Engineer: A phenylalanine on a helix, with acidic neighbors, marks the site on this DUF1292 domain-containing protein from Thermococcus. The binder is a nanobody, numbered sequentially along its chain.

Target: MFVEYIMIDGEPAKVIEIEDKYALAESARNFYILLEGSDGKHYVAVKLSKREYTLPDALKEFYDFVRV

Starting binder: QVQLQESGGGLVQAGGSLRLSCTTSGLTGSNVLLSWFRQAPGEEREFVGAIVTLSDVADYADSVKGRFTISRDNAKNTFYLQMNSLKTEDTAVYYCAAREFGLGPRARRHYYWGQGTQVTVSS

Here is the predicted structure of the unmutated complex.
């Protein structure tokens, strides 16, 4: 089973959660909240340092973001 | 302390255009979601659109896509709602809002609102 990866600033980030046009992705150093643009590409909306955020913390931030 | 102030509301004929401004102060981070909402009398507050400050990418409600555009002027701490091809259904009080993200896992996150500005579209 393969995991979807997205390149962000030249670094691979694994997509770990998707809600509608939003996604949470994880790289070696960061979590990213991504927004799908009208062009079908993902853009970084929020960047969370893994020095401060664990995965559970990032998931909470992600769901707070998508709730508008 | 975070403050938001709308301006630019008024009376406009259907088919016309209007630009709203929201001046922000007190926002400290780079991970900000800046939004426009509207509320007509007797209706629930409705999402209009938002822009993320990290990448300047905007998203819109289906009812306004192609007619409304959100932009920012970083030098003025201001973001805008350009409204084109206005319809009488666009009549509402328009609110700007801000949410900060990435302040740390223990930080409290607040929703900040402006006071609202009236937009009236006459036929």
């Amino acid at each position: 089973m393969f995991v979807e990866y997205i390149m962000i600033d030249g670094e691979p980030a694994k997509v770990i959660e998707i809600e509608d046009k939003y996604a949470l992705a994880e790289s070696a150093r960061n979590f990213y909240i991504l927004l799908e643009g009208s062009d079908g590409k993902h853009y970084v909306a929020v960047k969370l340092s893994k020095r401060e955020y664990t995965l559970p913390d990032a998931l909470k931030e992600f769901y707070d973001f998508v709730r508008v | 302390q975070v403050q938001l102030q709308e301006s630019g509301g008024g009376l406009v004929q259907a088919g016309g255009s209007l630009r709203l401004s929201c001046t922000t102060s007190g926002l400290t981070g780079s991970n900000v979601l800046l939004s426009w909402f509207r509320q007509a009398p007797g209706e629930e507050r409705e999402f209009v659109g938002a822009i993320v400050t990290l990448s300047d990418v905007a998203d819109y409600a289906d009812s306004v896509k192609g007619r409304f555009t959100i932009s920012r002027d970083n030098a003025k701490n201001t973001f805008y709602l350009q409204m084109n091809s206005l319809k009488t259904e666009d009549t509402a009080v328009y609110y700007c809002a801000a949410r900060e993200f990435g302040l740390g896992p223990r930080a409290r996150r607040h929703y900040y609102w402006g006071q609202g500005t009236q937009v009236t579209v006459s036929s």

Analyst: The structures and binding outcomes are all predictions, and no experiment supports them. Mutations are always in the binder, and the residues they touch are the target's.

Engineer: The first round changes aspartate 59 to glutamate and leucine 103 to phenylalanine. What happens?

Analyst: Asp59 in CDR2 forms a salt bridge with target Lys21, and the backbone of Leu103 in CDR3 hydrogen-bonds to Tyr53. Predicted binding is much weaker, so the start remains the working design. No reliable pose emerges, which leaves the cause open.

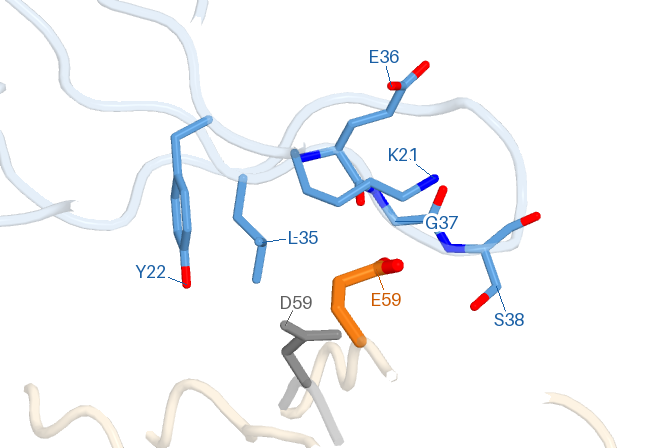
Aspartate 59 to glutamate near target Lys21 and Tyr22, with the old side chain gray, the new orange and the target blue. Throughout, dashed lines are the polar contacts of just the one model drawn; the description keeps to bonds found in a majority of the models.

Engineer: What about asparagine 31 to glycine with phenylalanine 101 to tyrosine?

Analyst: Asn31 in CDR1 rests on target Val46 and hydrogen-bonds to the Lys47 backbone. Phe101 in CDR3 sits against Val46, Glu61, Asp64 and Phe65. Predicted affinity falls sharply. Tyr101 keeps those neighbors and adds a hydrogen bond to Asp64, but Gly31 loses the Lys47 bond and only grazes the strand. That lost grip may outweigh the gain.

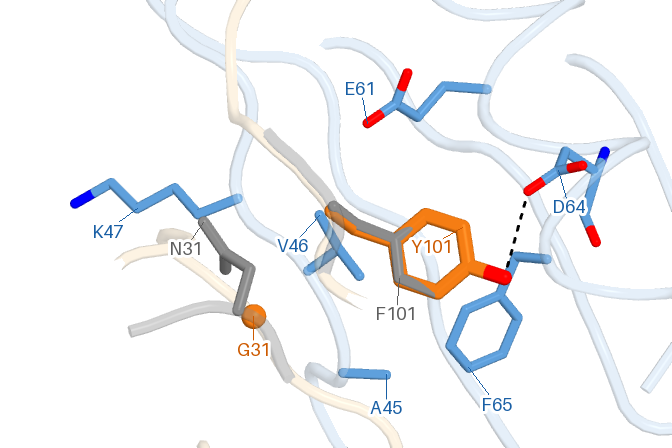
Asparagine 31 to glycine and phenylalanine 101 to tyrosine, with target Val46, Lys47, Asp64 and Phe65.

Engineer: And leucine 103 to phenylalanine with glycine 104 to arginine?

Analyst: Both original residues hydrogen-bond to target Tyr53 through their backbones. The variant scores below the working design. Arg104 keeps its bond, while Phe103 hardly reaches Tyr53. Bulkier side chains may shift the loop, despite a new salt bridge from binder Arg106 to Asp57.

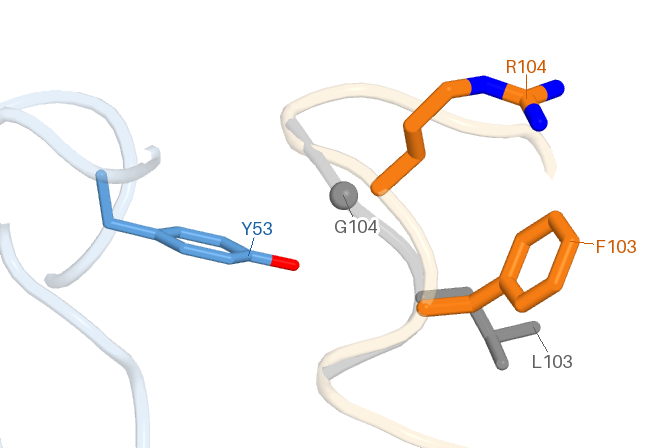
Leucine 103 to phenylalanine and glycine 104 to arginine beside target Tyr53.

Engineer: How does glycine 102 to aspartate fare with tyrosine 111 to arginine?

Analyst: The Gly102 backbone hydrogen-bonds to target Glu61, and Tyr111, late in CDR3, brushes Val68. Predicted binding is far weaker. Arg111 bonds to the Arg67 backbone, but Asp102 loses the Glu61 bond, meets Leu48 and lies near Glu52, a like charge. There may be little room for a side chain here, especially an acidic one.

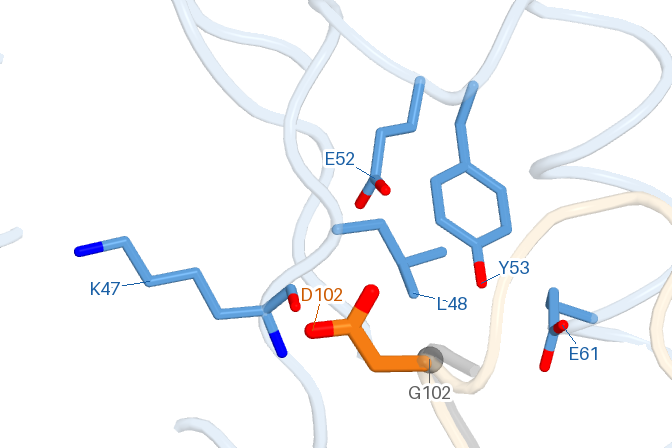
Glycine 102 to aspartate among target Leu48, Glu52 and Glu61.

Engineer: Take serine 55 to leucine and proline 105 to leucine.

Analyst: Ser55 in CDR2 hydrogen-bonds to the target's Val44 backbone, while Pro105 in CDR3 lies against Glu52, Tyr53 and Asp57. Predicted affinity falls steeply, with no dependable pose. Leucine offers neither serine's hydroxyl nor proline's rigidity, and either loss could matter.

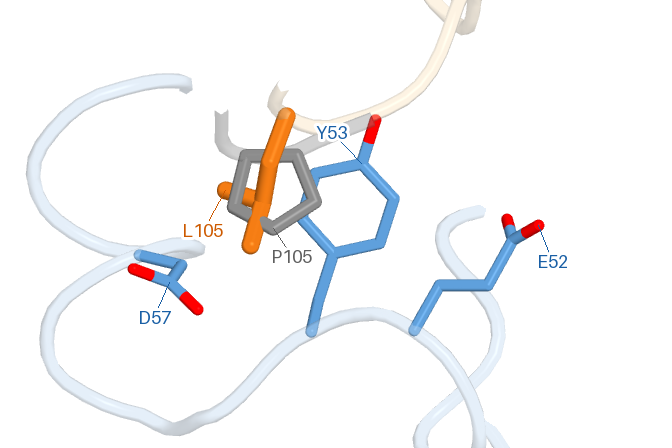
Proline 105 to leucine by target Glu52, Tyr53 and Asp57.

Engineer: What comes of leucine 103 to tyrosine and tyrosine 111 to isoleucine?

Analyst: Leu103 has its backbone bond to target Tyr53, and Tyr111 only skims Val68. This scores far below the working design. The pose is uncertain, though every variant so far with a ring at 103 has lost ground, suggesting a poor fit.

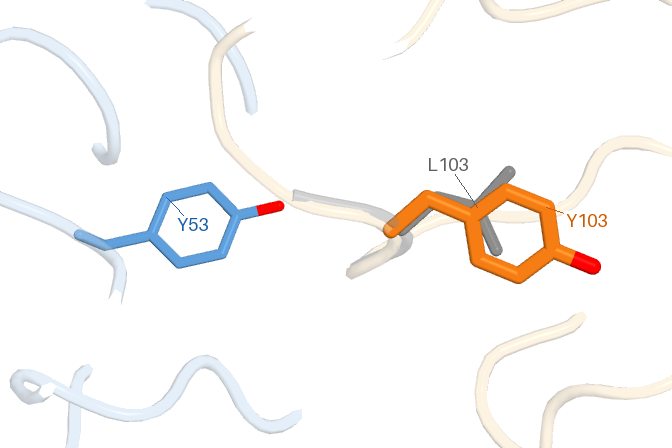
Leucine 103 to tyrosine next to target Tyr53.

Engineer: Suppose CDR3 takes arginine 99 to lysine and histidine 110 to glutamate.

Analyst: Arg99 hydrogen-bonds to the target's Asp64 backbone, and His110 has no lasting contact. Predicted binding is stronger, and both mutations enter the working design. Lys99 just grazes Asp64, Glu110 makes no steady contact, and binder Arg109 now presses against Glu61. The loop may settle better, but the contacts explain little.

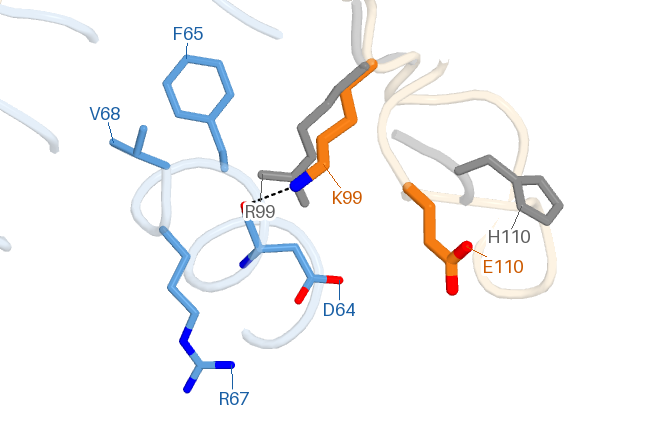
Arginine 99 to lysine and histidine 110 to glutamate, with target Asp64 and Val68.

Engineer: From there, what about leucine 33 to methionine and lysine 99 to glutamine?

Analyst: Leu33 in CDR1 leans on target Phe65, and Lys99 lightly touches Asp64. Predicted affinity falls. Met33 reaches both Phe65 and Val68, but Gln99 merely brushes Val68, and binder Arg109 no longer packs against Glu61. Removing a positive charge beside the acidic helix is one plausible cost.

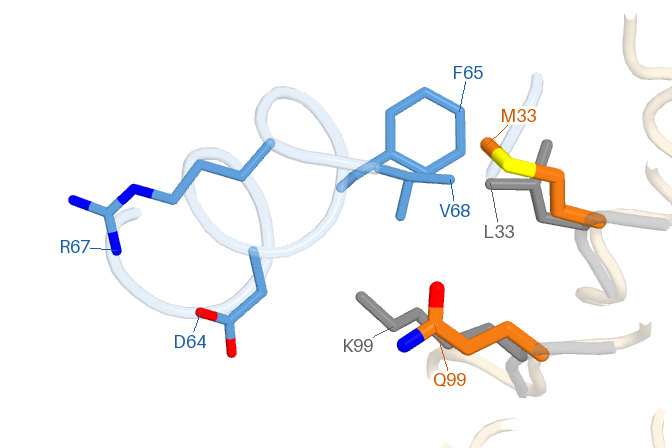
Leucine 33 to methionine and lysine 99 to glutamine near target Asp64, Phe65 and Val68.

Engineer: And leucine 54 to aspartate with serine 55 to phenylalanine?

Analyst: Leu54 in CDR2 covers target Val44, Ala45 and Val46, and Ser55 bonds to that strand's backbone. Predicted binding is weaker. Asp54 loses steady contact, while Phe55 trades the hydrogen bond for packing against Tyr43. A carboxylate probably suits this nonpolar stretch poorly.

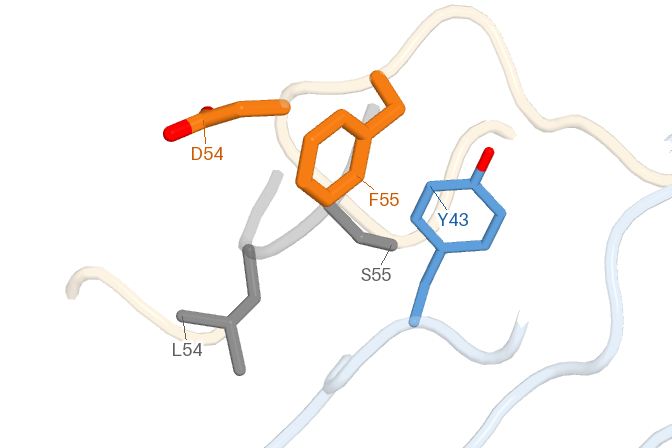
Leucine 54 to aspartate and serine 55 to phenylalanine, with target Tyr43.

Engineer: How about asparagine 31 to glutamine with tyrosine 111 to isoleucine?

Analyst: Asn31 contacts target Val46 and the Lys47 backbone, and Tyr111 is marginal at Val68. The pair scores above the working design and is carried forward. Gln31 keeps both interactions, and Ile111 has no steady partner. The longer amide might reach the strand more comfortably, but neither mutation can be credited alone.

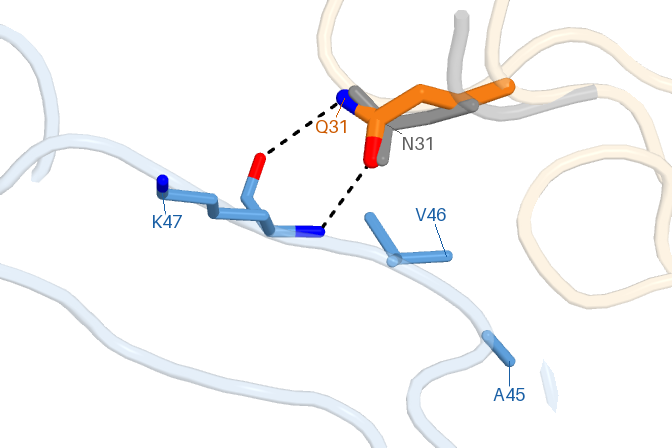
Asparagine 31 to glutamine beside target Val46 and Lys47.

Engineer: Then glutamine 31 to asparagine, with valine 57 to isoleucine?

Analyst: Gln31 holds target Val46 and Lys47, and Val57 in CDR2 nestles against Leu35 and Tyr43. Predicted affinity falls a long way. Both replacements keep those partners, although the binder's framework Phe37 loses Val68. The contacts hardly explain so large a drop; the shorter amide or the extra methyl group could be responsible.

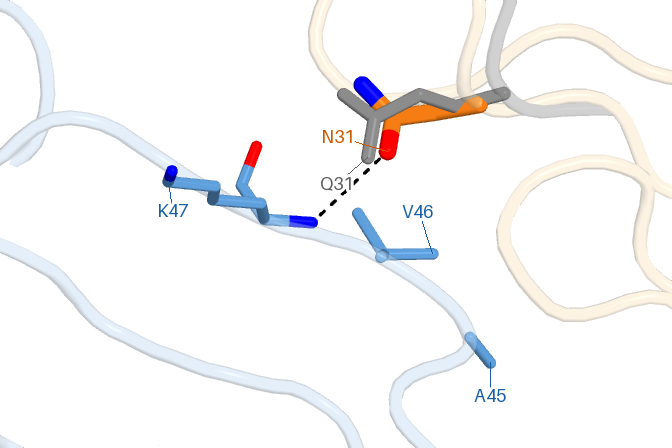
Glutamine 31 to asparagine by target Val46 and Lys47.

Engineer: What do valine 52 to isoleucine and glycine 104 to leucine do?

Analyst: Val52 in CDR2 touches target Ala45 and Phe65, and Gly104 has its backbone bond to Tyr53. The result scores below the working design. Ile52 adds Leu35, but binder Val57 loses it. Leu104 meets Glu52 and gives up the Tyr53 bond. The added bulk seems to displace existing contacts.

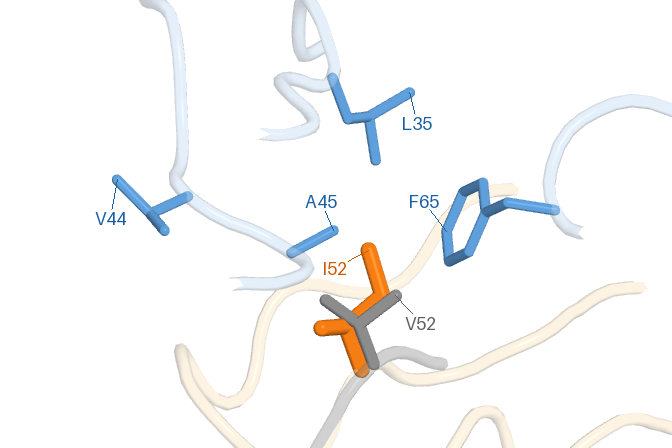
Valine 52 to isoleucine among target Leu35, Ala45 and Phe65.

Engineer: Consider serine 55 to glycine and glycine 102 to valine.

Analyst: Ser55 bonds to the target's Val44 backbone, and Gly102 to Glu61. Predicted binding is much weaker, and the binder finds no convincing placement. Glycine removes the hydroxyl, while branched valine may distort the CDR3 turn.

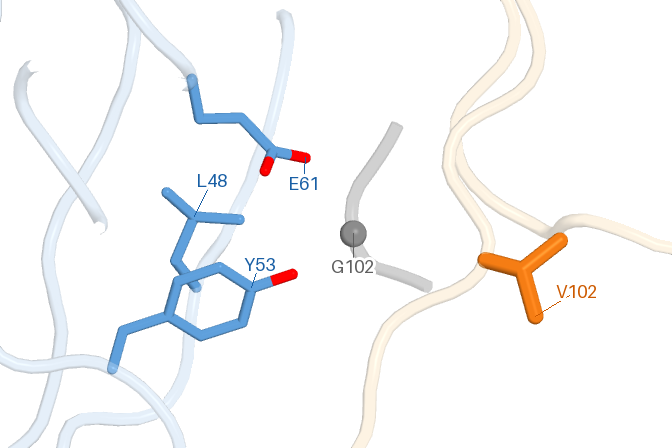
Glycine 102 to valine near target Leu48, Tyr53 and Glu61.

Engineer: And phenylalanine 101 to arginine with proline 105 to isoleucine?

Analyst: Phe101 lies between target Val46 and the helix bearing Phe65, and Pro105 rests by Glu52, Tyr53 and Asp57. Predicted affinity falls heavily, without a trustworthy pose. Despite the nearby acids, arginine may be a poor substitute for a nonpolar ring, and losing proline could loosen the loop.

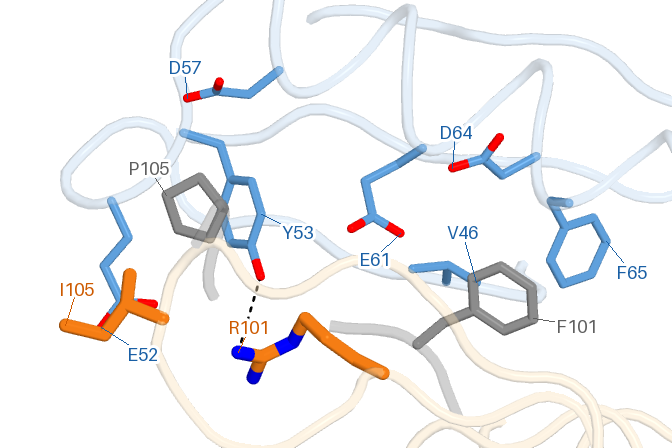
Phenylalanine 101 to arginine and proline 105 to isoleucine, with target Val46, Tyr53, Asp57 and Phe65.

Engineer: What follows from phenylalanine 101 to methionine and arginine 109 to lysine?

Analyst: Phe101 touches target Val46, Glu61, Asp64 and Phe65. Arg109 in CDR3 forms salt bridges with Glu61 and Asp64, close to Lys60. Predicted binding is weaker. Both new residues lose Asp64, with Lys109 bridging only to Glu61. Arginine's broad charged group probably spans the acids better.

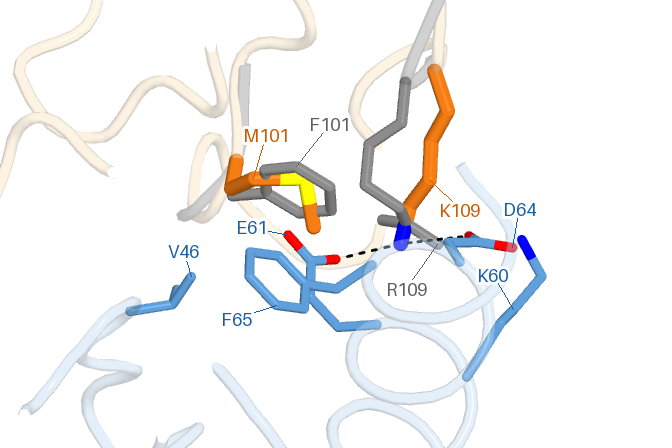
Phenylalanine 101 to methionine and arginine 109 to lysine, with target Glu61, Asp64 and Phe65.

Engineer: What if phenylalanine 101 to methionine comes with glycine 104 to tyrosine?

Analyst: Phe101 joins the target's strand and helix, and Gly104 bonds to Tyr53. This scores below the working design. Met101 keeps the ring's partners and Tyr104 keeps the backbone bond, so the cause is unclear. Flexible methionine may fill the space less well than a flat ring.

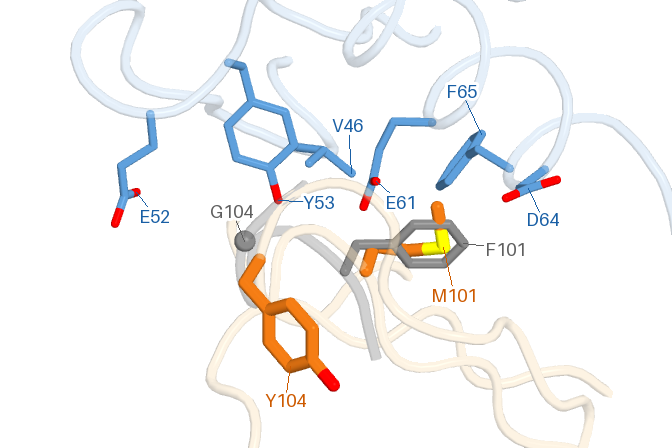
Phenylalanine 101 to methionine and glycine 104 to tyrosine near target Val46, Tyr53 and Phe65.

Engineer: How do glycine 102 to arginine and leucine 103 to serine compare?

Analyst: Gly102 bonds to target Glu61, while in this working design Leu103 only brushes Tyr53 and Glu61. Predicted binding is far weaker, with no settled pose. Positive, negative and nonpolar side chains at 102 have now all accompanied large losses, which suggests a problem of space or backbone shape.

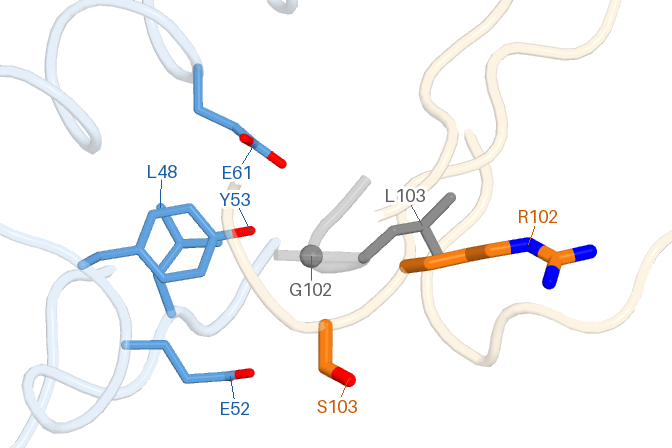
Glycine 102 to arginine and leucine 103 to serine, with target Glu52, Tyr53 and Glu61.

Engineer: What about glycine 29 to serine and glutamate 100 to glutamine?

Analyst: Neither Gly29 in CDR1 nor Glu100 in CDR3 steadily touches the target. Predicted affinity rises, and the working design takes both mutations. The new residues also lack steady contacts, but binder Lys99 and Arg109 now pack against Asp64. Removing a negative charge near the acidic helix may help, or serine may steady CDR1.

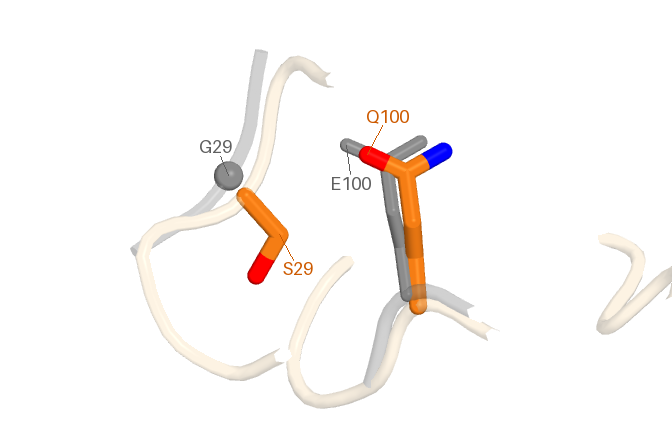
Glycine 29 to serine and glutamate 100 to glutamine, with no target residue close enough to draw.

Engineer: And glycine 102 to serine with glycine 104 to serine?

Analyst: These glycines make backbone bonds to target Glu61 and Tyr53, respectively. The variant scores far below the working design and has no credible pose. Even small side chains may disturb a turn that relies on glycine's backbone freedom.

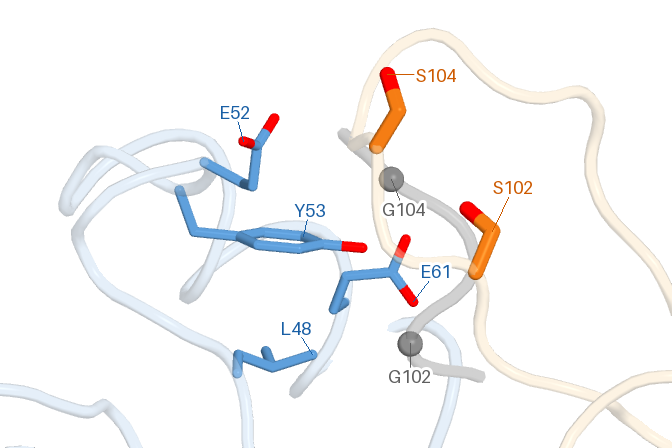
Glycine 102 to serine and glycine 104 to serine near target Tyr53 and Glu61.

Engineer: Which design comes out best overall?

Analyst: The one carrying Ser29, Gln31, Lys99, Gln100, Glu110 and Ile111. Its predicted binding is far stronger than the start's, and its interface is modelled with confidence.

Final binder: QVQLQESGGGLVQAGGSLRLSCTTSGLTSSQVLLSWFRQAPGEEREFVGAIVTLSDVADYADSVKGRFTISRDNAKNTFYLQMNSLKTEDTAVYYCAAKQFGLGPRARREIYWGQGTQVTVSS

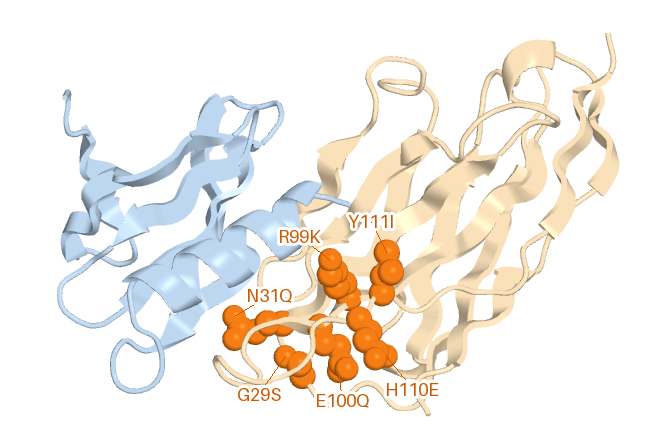
The final complex, with the target pale blue, the binder pale orange and changed side chains as orange spheres.

Engineer: So what does this target want?

Analyst: The predictions favor nonpolar cover over the target's strands and Phe65, supplied by binder Leu33, Val52, Leu54, Val57 and the ring of Phe101. Alongside it, they favor an amide at 31 and a hydroxyl at 55 for the target's backbone, and Asp59 opposite Lys21. The acidic helix suits binder Lys99 and Arg109, with neutral Gln100 nearby. The binder's Gly102, Leu103, Gly104 and Pro105 form a turn against target Glu61 and Tyr53 that seems best preserved.

They disfavor side chains on those glycines, rings at 103, replacing Phe101 or Pro105, a charge at 54 and extra bulk in CDR2. Mutations always come in pairs here, so each single-position preference is an inference, and the gains come from changes around an intact core.